Researcher: The target is a Pseudomonadota protein containing an antitoxin Xre/MbcA/ParS-like toxin-binding domain. The site spans helices and loops, including the C-terminal tail, and the binder is a nanobody.

Target sequence: MATTGFLHQVISDEGFIAANTLAKVLHITQNDLAEVTGLSRDSVTKSARCKSRSTQARLRDTVEIINRVAEWSGGVGRAFAWFRSQPLPSFGDKTAEDLVKEGRAEAVKAYLARIADGGYA

Starting nanobody: EVQLVESGGGLVQAGGSLRLSCAASGFTFEAAKMGWYRQAPGKQRVVVASILIGVFTDYANSVKGRFTISRDNAKNTVYLQMNSLKPEDTAVYYCARLAGPTSLEPDSWGQGTQVTVSS

Modelled complex:
């Protein structure tokens, strides 16, 4: 679970995120993944529902955020812990998980872009 | 202009503790990776600890378990709590802003604060 290859592990050649593979890579159950992403259990466990546009968008947002932080943290495990547990003061102490569940993944991505710039702006 | 001002250094007995502070201004503090470096007499300046986002901390092996870096974004301040101090910890300690989230290369330095640990 190194910082390189996370996207390759969870995104298929067809461009879909396999929820069971993502759960395995994050060392959680599919039910836990549903909770973390704010998806129904059926959306995560049933193949046709997992491939729906809305489910894939939520999974992709989650994976992209975790992947960006993994580049800085030295590992997917540390990035996932941050995702679930770190209060973000700029967002009223909500976690990245909270924000994604609320449909505010783009705000999290903008926040991470600001950190990537090194605090100069 | 970036300014970093260290304080909290001094003379302390071996086994003792000190807390260093670094007041920062002139940049978006909460987004910056910050670090503490030290330079012992006759030695190169080396990294002691770094911190990004308040949770991604790294430490030199010689200080793990004894030193803790932390930050308070409301006060634009980074701290170094130094416990179980040893004579080999004697050095000038510098606060630094690092060039990016994966970098250990400082782009700004403070003036330094002396820490002296007597046996």
């Amino acid at each position: 679970m190194a910082t390189t290859g996370f996207l390759h592990q969870v995104i298929s050649d067809e461009g879909f995120i396999a929820a069971n593979t993502l759960a395995k890579v994050l060392h959680i159950t599919q039910n836990d993944l549903a909770e973390v992403t704010g998806l129904s259990r059926d959306s995560v466990t049933k193949s046709a529902r997992c491939k729906s546009r809305s489910t894939q968008a939520r999974l992709r947002d989650t994976v992209e955020i975790i992947n960006r932080v993994a580049e800085w943290s030295g590992g997917v495990g540390r990035a996932f812990a941050w995702f679930r547990s770190q209060p973000l003061p700029s967002f009223g102490d909500k976690t990245a998980e909270d924000l994604v569940k609320e449909g505010r993944a783009e705000a999290v991505k903008a926040y991470l872009a600001r950190i990537a710039d090194g605090g100069y702006a | 202009e970036v300014q970093l001002v260290e304080s909290g250094g001094g003379l302390v007995q071996a086994g003792g503790s000190l807390r260093l502070s670094c007041a920062a201004s002139g940049f978006t503090f909460e987004a910056a990776k910050m670090g503490w470096y030290r330079q012992a007499p006759g030695k190169q300046r080396v990294v002691v600890a770094s911190i990004l986002i308040g949770v991604f901390t790294d430490y030199a092996n010689s200080v793990k378990g004894r030193f803790t870096i932390s930050r308070d974004n409301a006060k634009n301040t980074v701290y170094l709590q130094m416990n179980s101090l040893k004579p080999e910890d004697t050095a000038v300690y510098y606060c630094a802003r690092l060039a990016g989230p994966t970098s250990l290369e400082p782009d700004s330095w403070g003036q330094g604060t002396q820490v002296t640990v007597s046996s």

How do they meet?

Modeller: All structures and binding effects here are computed, not measured. Numbering is sequential along each chain rather than by an antibody scheme, and residues are the binder's unless marked as the target's.

In CDR1, E30 forms a hydrogen bond to target S90 and a salt bridge with target R114, while A31 rests against target I115. In CDR2, L52 meets target W72, I53 target W72 and I115, V55 target Q86, and F56 target V69, S73 and W82. In CDR3, R97 lies against target Y120, P101 against target W72 and A116, and T102 against target W72.

Researcher: With that as the working design, what does F27->K + T28->D + L98->D do?

Modeller: The candidate scores below it. F27 and T28 in CDR1 have no stable target contact, and L98 in CDR3 only grazes target Y120. With these positions charged, the binder cannot be placed reliably, and no single mutation can be blamed.

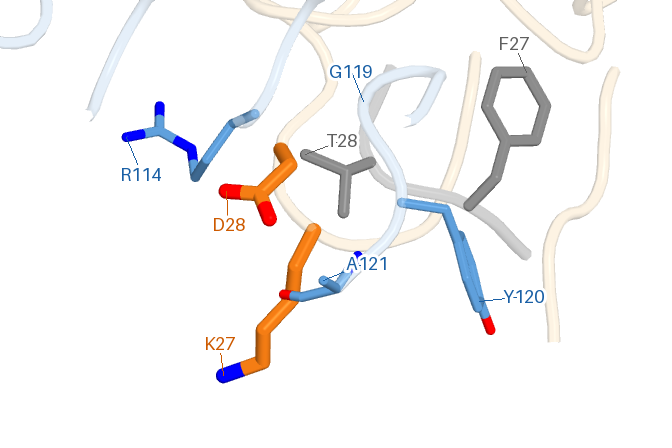
T28->D and F27->K near target R114, G119, Y120 and A121, with old side chains gray, new ones orange and target residues blue. These views use one predicted model apiece and draw its polar contacts as dashes; the description keeps to bonds found in a majority of the models.

Researcher: What about E30->Q?

Modeller: It is predicted to bind worse, with no dependable docked structure. Glutamine keeps glutamate's size but lacks its charge, which suggests that the salt bridge to target R114 matters.

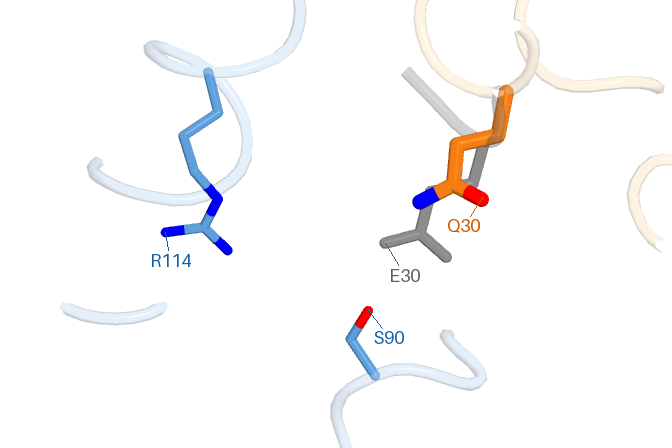
E30->Q beside target S90 and R114.

Researcher: And T28->W + E30->Y + R97->Y?

Modeller: The modelled interface deteriorates, and its geometry becomes uncertain. The aromatics replace both the acid paired with target R114 and the arginine against target Y120. Either loss could contribute, as could the bulk at 28.

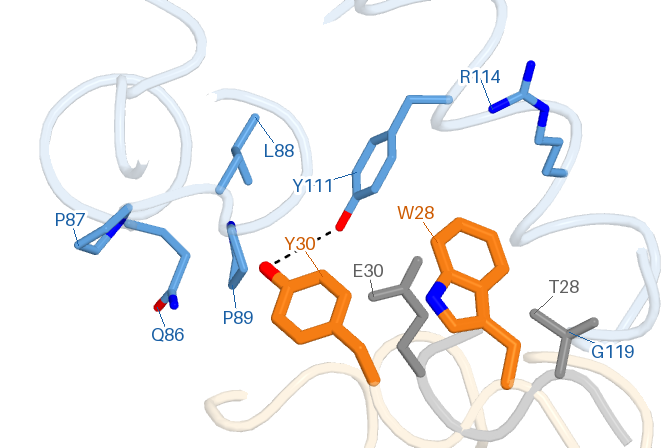
T28->W and E30->Y with target residues including P89, Y111 and R114.

Researcher: How does A32->V + D58->E + A99->L fare?

Modeller: It is inferior by the score. Originally A32 has no lasting contact, D58 brushes target R78 and A99 brushes target Y120. All three side chains grow, but without a trustworthy complex the cause is unclear.

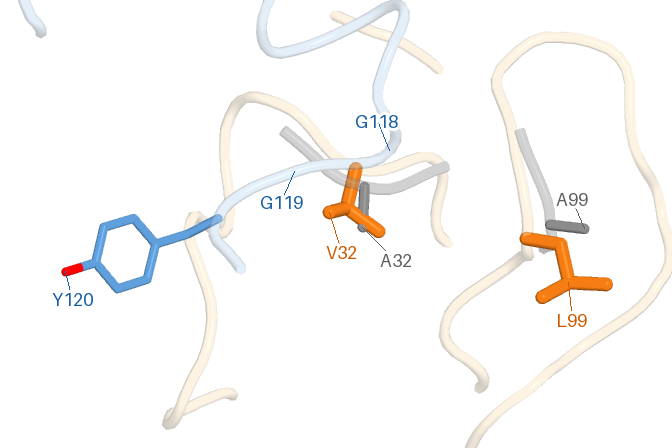
A99->L and A32->V near target G118, G119 and Y120.

Researcher: What happens with T57->S + T102->H?

Modeller: It is expected to be a weaker binder. T57 skims target R78 and T102 sits against target W72, whereas their replacements cannot be located with confidence. Histidine may fit poorly by the tryptophan, though its effect is not isolated.

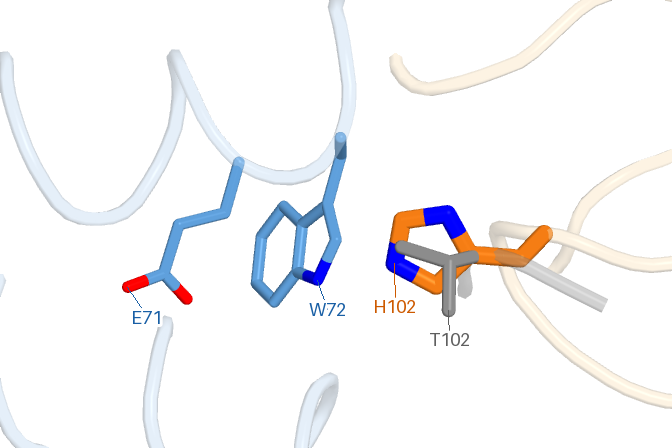
T102->H beside target E71 and W72.

Researcher: And E30->T + L52->Y + L98->P?

Modeller: This scores below the working design and has no convincing binding mode. It removes the charge facing target R114, enlarges a side chain against target W72 and constrains the CDR3 backbone with proline. Any of these might be responsible.

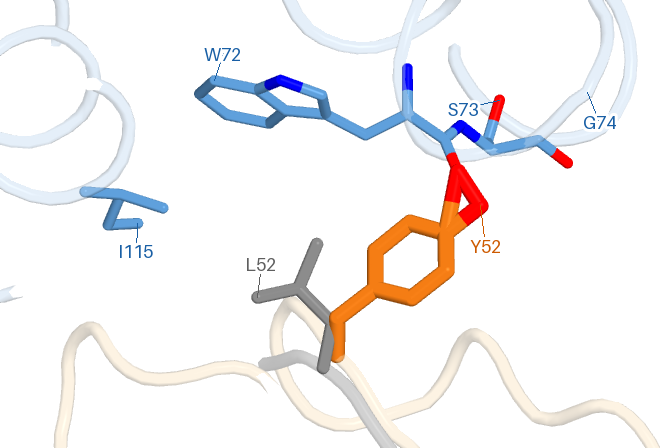
L52->Y with target W72, S73, G74 and I115.

Researcher: What does A31->G do?

Modeller: It is predicted to bind worse, and its placement is unresolved. Glycine removes the methyl group resting on target I115 and may also loosen CDR1.

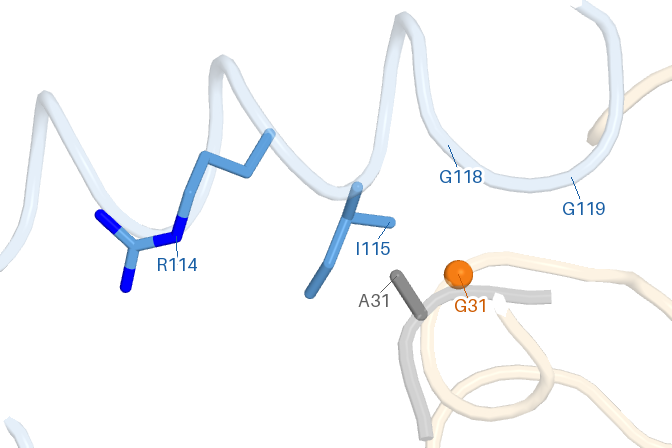
A31->G near target R114, I115, G118 and G119.

Researcher: How about I53->A?

Modeller: It scores about level, so the working design stays. Alanine gives up isoleucine's close fit against target W72 and I115, only brushing target Y111 and I115. However, V55 gains contact with target W82 and F56 with target R78, which may compensate.

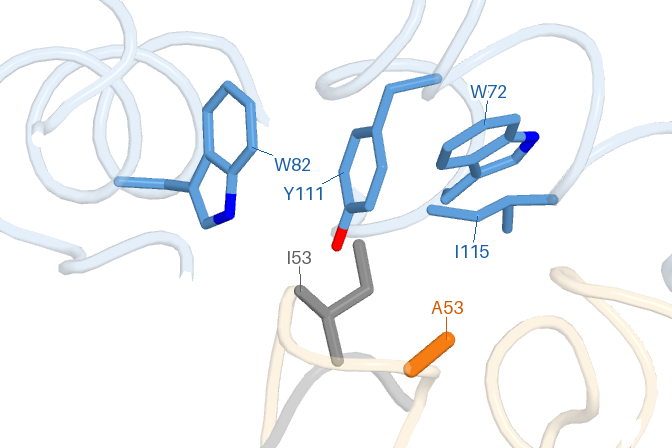
I53->A among target W72, W82, Y111 and I115.

Researcher: And F56->N?

Modeller: The modelled interface deteriorates, leaving no reliable arrangement. The phenyl ring covers target V69, S73 and W82, a largely nonpolar surface that a small polar amide probably covers poorly.

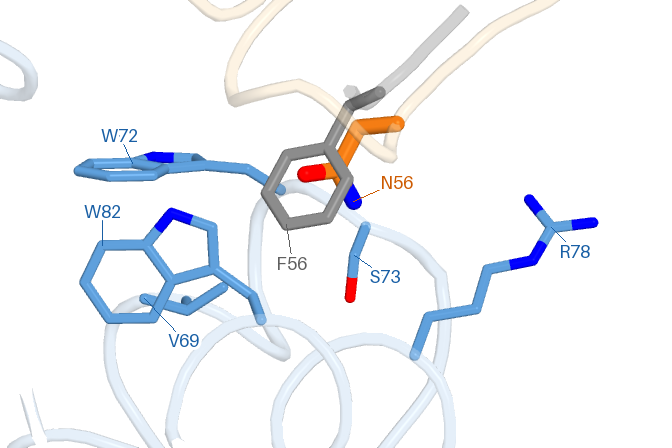
F56->N with target V69, W72, S73, R78 and W82.

Researcher: What comes of T28->K + A31->E + T102->L?

Modeller: Predicted binding is about unchanged, and the candidate is not kept. K28 newly grazes target G119, E31 keeps alanine's contact with target I115 while adding a salt bridge to target R114, and L102 takes threonine's place against target W72. I53 also reaches target W82, and P101 target I115. The contacts do not explain why these additions bring no net gain.

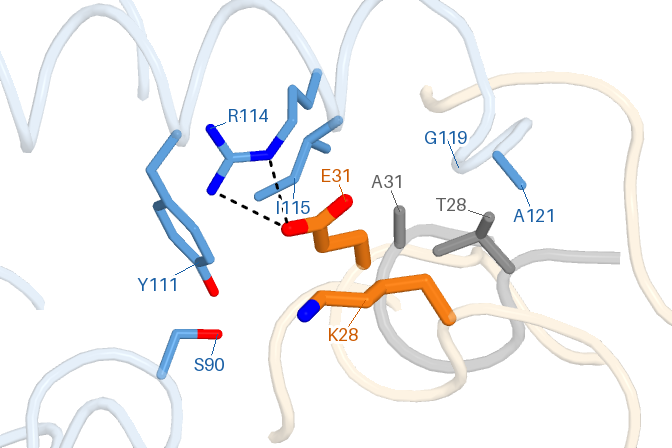
A31->E and T28->K with target residues including R114, I115 and G119.

Researcher: And A31->E + P106->A?

Modeller: The modelled interface improves, and this becomes the working design. E31 again lies against target R114 and I115 and pairs with the arginine's charge. Elsewhere, E30 gains target P89, I53 target W82 and F56 target R78. Position 106 in CDR3 has no stable contact before or after, so the salt bridge is a plausible explanation, but removing proline could also help by reshaping the loop.

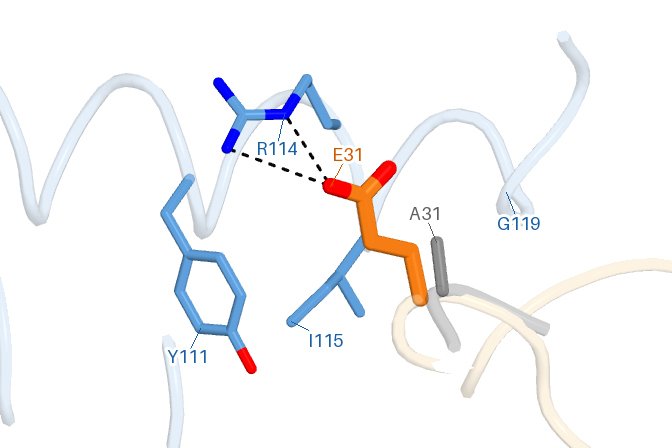
A31->E beside target Y111, R114, I115 and G119.

Researcher: From there, what does E31->F + T102->F + D107->Y do?

Modeller: It scores far below the working design, with no credible complex. The salt bridge from 31 to target R114 becomes impossible. Large rings also replace T102, now only skimming target E71 and W72, and D107, which brushes target Y120. Charge loss and crowding may both contribute.

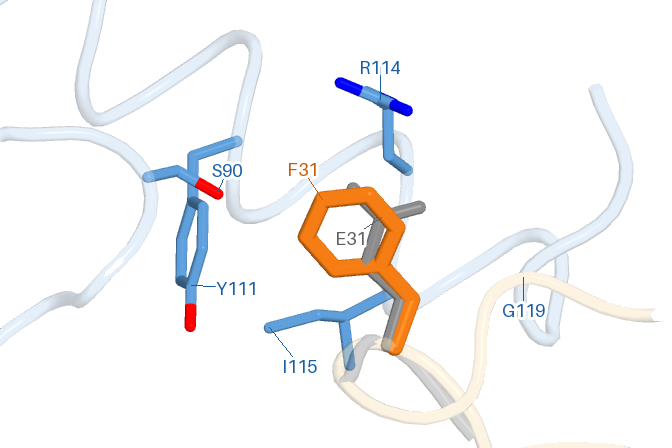
E31->F with target residues including Y111, R114 and I115.

Researcher: What about I53->T + T102->A?

Modeller: It is expected to be a much weaker binder, and its orientation is uncertain. I53 sits among target W72, W82 and I115, where burying a hydroxyl could be costly. Alanine is tolerated at 53 in the starting design, so polarity seems a likelier problem than size, although trimming 102 may matter too.

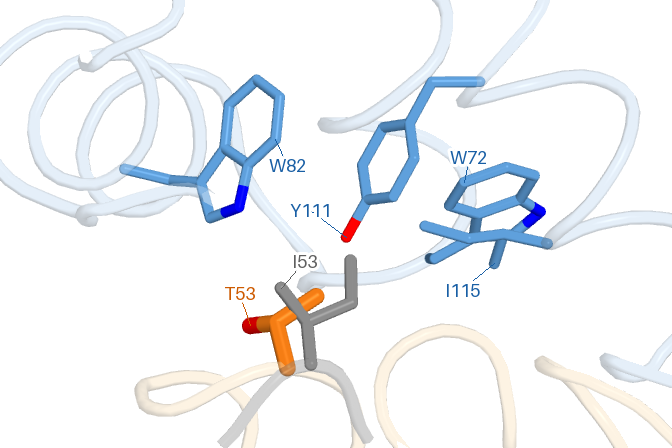
I53->T among target W72, W82, Y111 and I115.

Researcher: And I53->L?

Modeller: It is predicted to bind better and joins the working design. Leucine retains target W72, W82 and I115 and adds target Y111. It is as large as isoleucine but branches farther from the backbone, which apparently suits this hydrophobic patch.

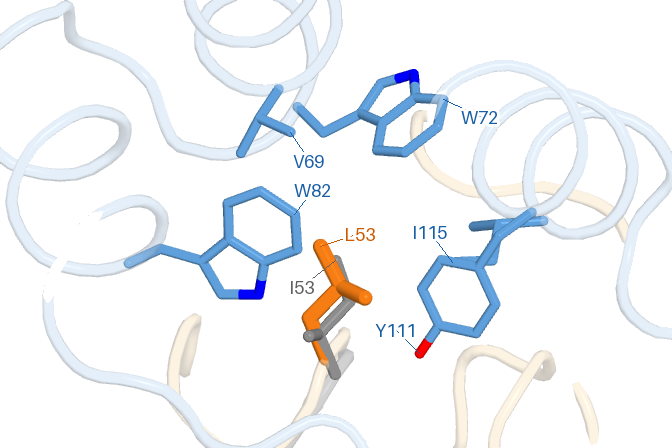
I53->L among target V69, W72, W82, Y111 and I115.

Researcher: How does M34->L compare?

Modeller: It scores about the same and is not carried forward. Neither side chain at this CDR1 position steadily engages the target. A hydrogen bond appears between D107 and target Y120, without evident benefit.

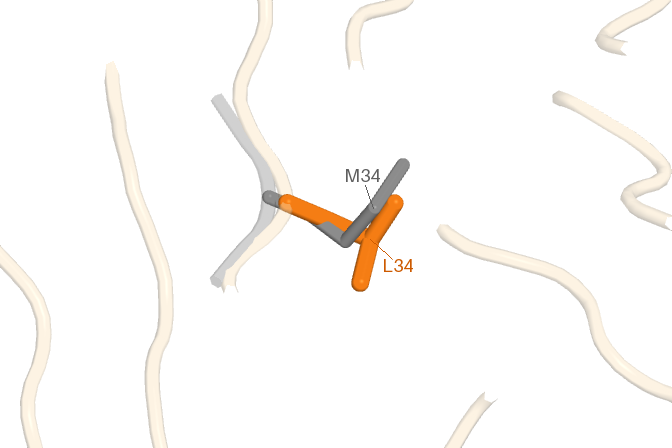
M34->L, with no target residue close enough to draw.

Researcher: What does E31->D do?

Modeller: It is inferior by the score. Aspartate keeps the salt bridge to target R114 and the contact with target I115, but loses the snug fit that glutamate now has against target Y111 and R114. Side-chain length therefore seems to matter alongside charge.

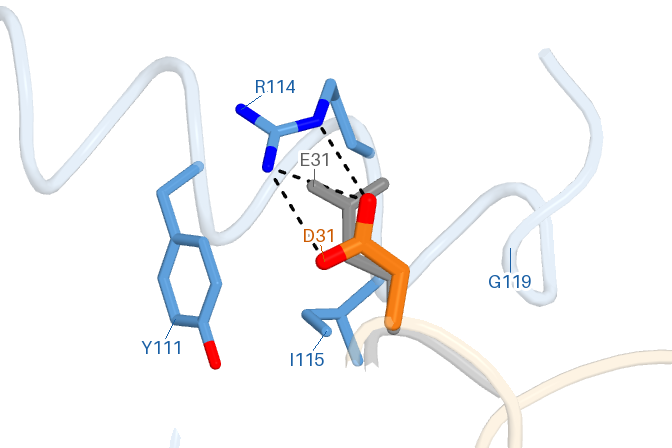
E31->D beside target Y111, R114, I115 and G119.

Researcher: And F29->V + A99->K + T102->L?

Modeller: This scores above the working design and replaces it. L102 settles against target W72, which threonine only skims, and L53 gains target V69. K99 lightly touches target D117 and G118, where alanine grazes just the glycine, while position 29 has no stable contact either way. Leucine against an indole ring is favorable chemistry, but it also appears in an earlier candidate that scores level, so the credit belongs to the combination.

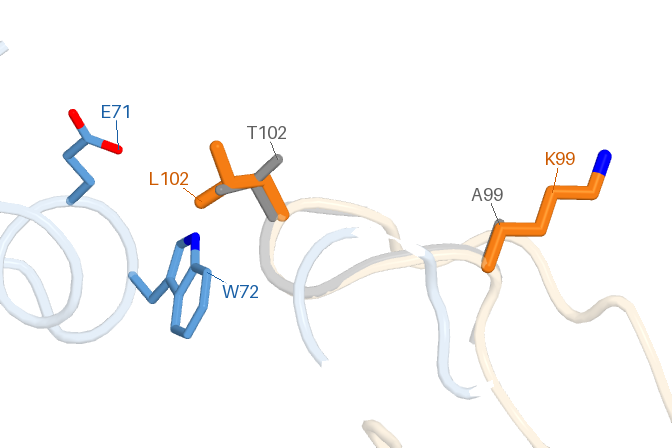
T102->L and A99->K, with target E71 and W72.

Researcher: What about V29->F + E31->F + G100->S?

Modeller: The modelled interface deteriorates sharply. F31 lies against target Y111, R114 and I115 as glutamate does, but forms no salt bridge. F29 makes no lasting contact, position 100 shifts its light touch from target G118 to A116, and L53 loses target V69. The missing charge is a likely contributor, though it is not isolated.

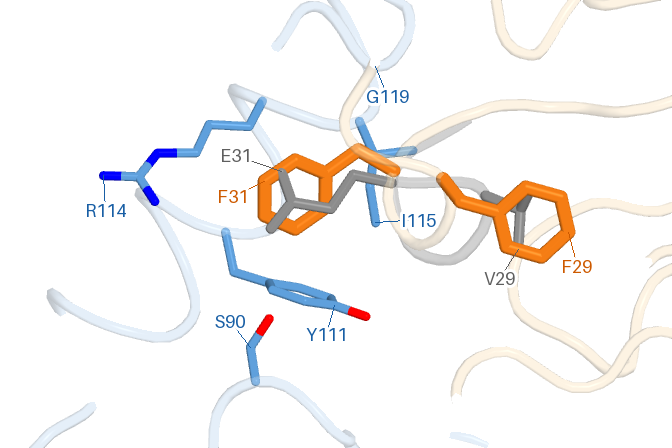
E31->F and V29->F with target residues including Y111, R114 and I115.

Researcher: And L102->Y?

Modeller: It is predicted to bind worse. Tyrosine keeps the contact with target W72 and also leans on target E71, forming a hydrogen bond to it. The contacts alone do not explain the decline, though that bond may not repay the cost of displacing water.

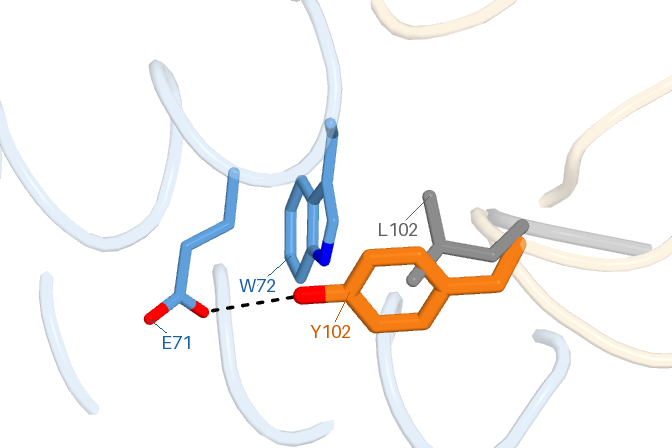
L102->Y beside target E71 and W72.

Researcher: Which design is best overall?

Modeller: The one carrying F29->V + A31->E + I53->L + A99->K + T102->L + P106->A. It scores far above the start, and its interface is predicted with confidence.

Final sequence: EVQLVESGGGLVQAGGSLRLSCAASGFTVEEAKMGWYRQAPGKQRVVVASILLGVFTDYANSVKGRFTISRDNAKNTVYLQMNSLKPEDTAVYYCARLKGPLSLEADSWGQGTQVTVSS

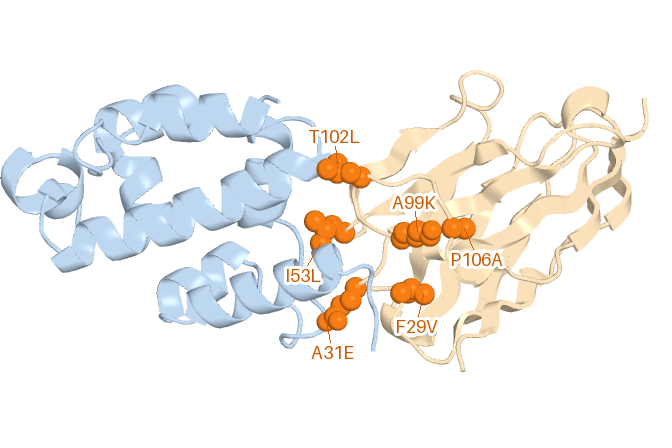
The whole final complex, with the target pale blue, the binder pale orange and side chains that differ from the start as orange spheres.

Researcher: What does this target want from a binder?

Modeller: The predictions favor two glutamates in CDR1. E30 ends up against target P89, with hydrogen bonds to target S90 and Y111. E31 supplies the salt bridge to target R114 and is long enough to lie along target Y111 and I115.

They also favor nonpolar cover around the target's tryptophans. L52, L53, P101 and L102 surround target W72, with L53 also reaching target V69, W82 and I115. The ring of F56 spans target V69, S73, R78 and W82. The binder's framework N73 adds a contact with target P89.

Single mutations argue against glutamine at 30, glycine or aspartate at 31, asparagine at 56 and tyrosine at 102. Combined mutations cast doubt, less directly, on phenylalanine at 31, threonine at 53 and other rings at 102. Overall, the predictions prefer full-length acids at 30 and 31, a phenyl ring at 56 and leucines at 53 and 102.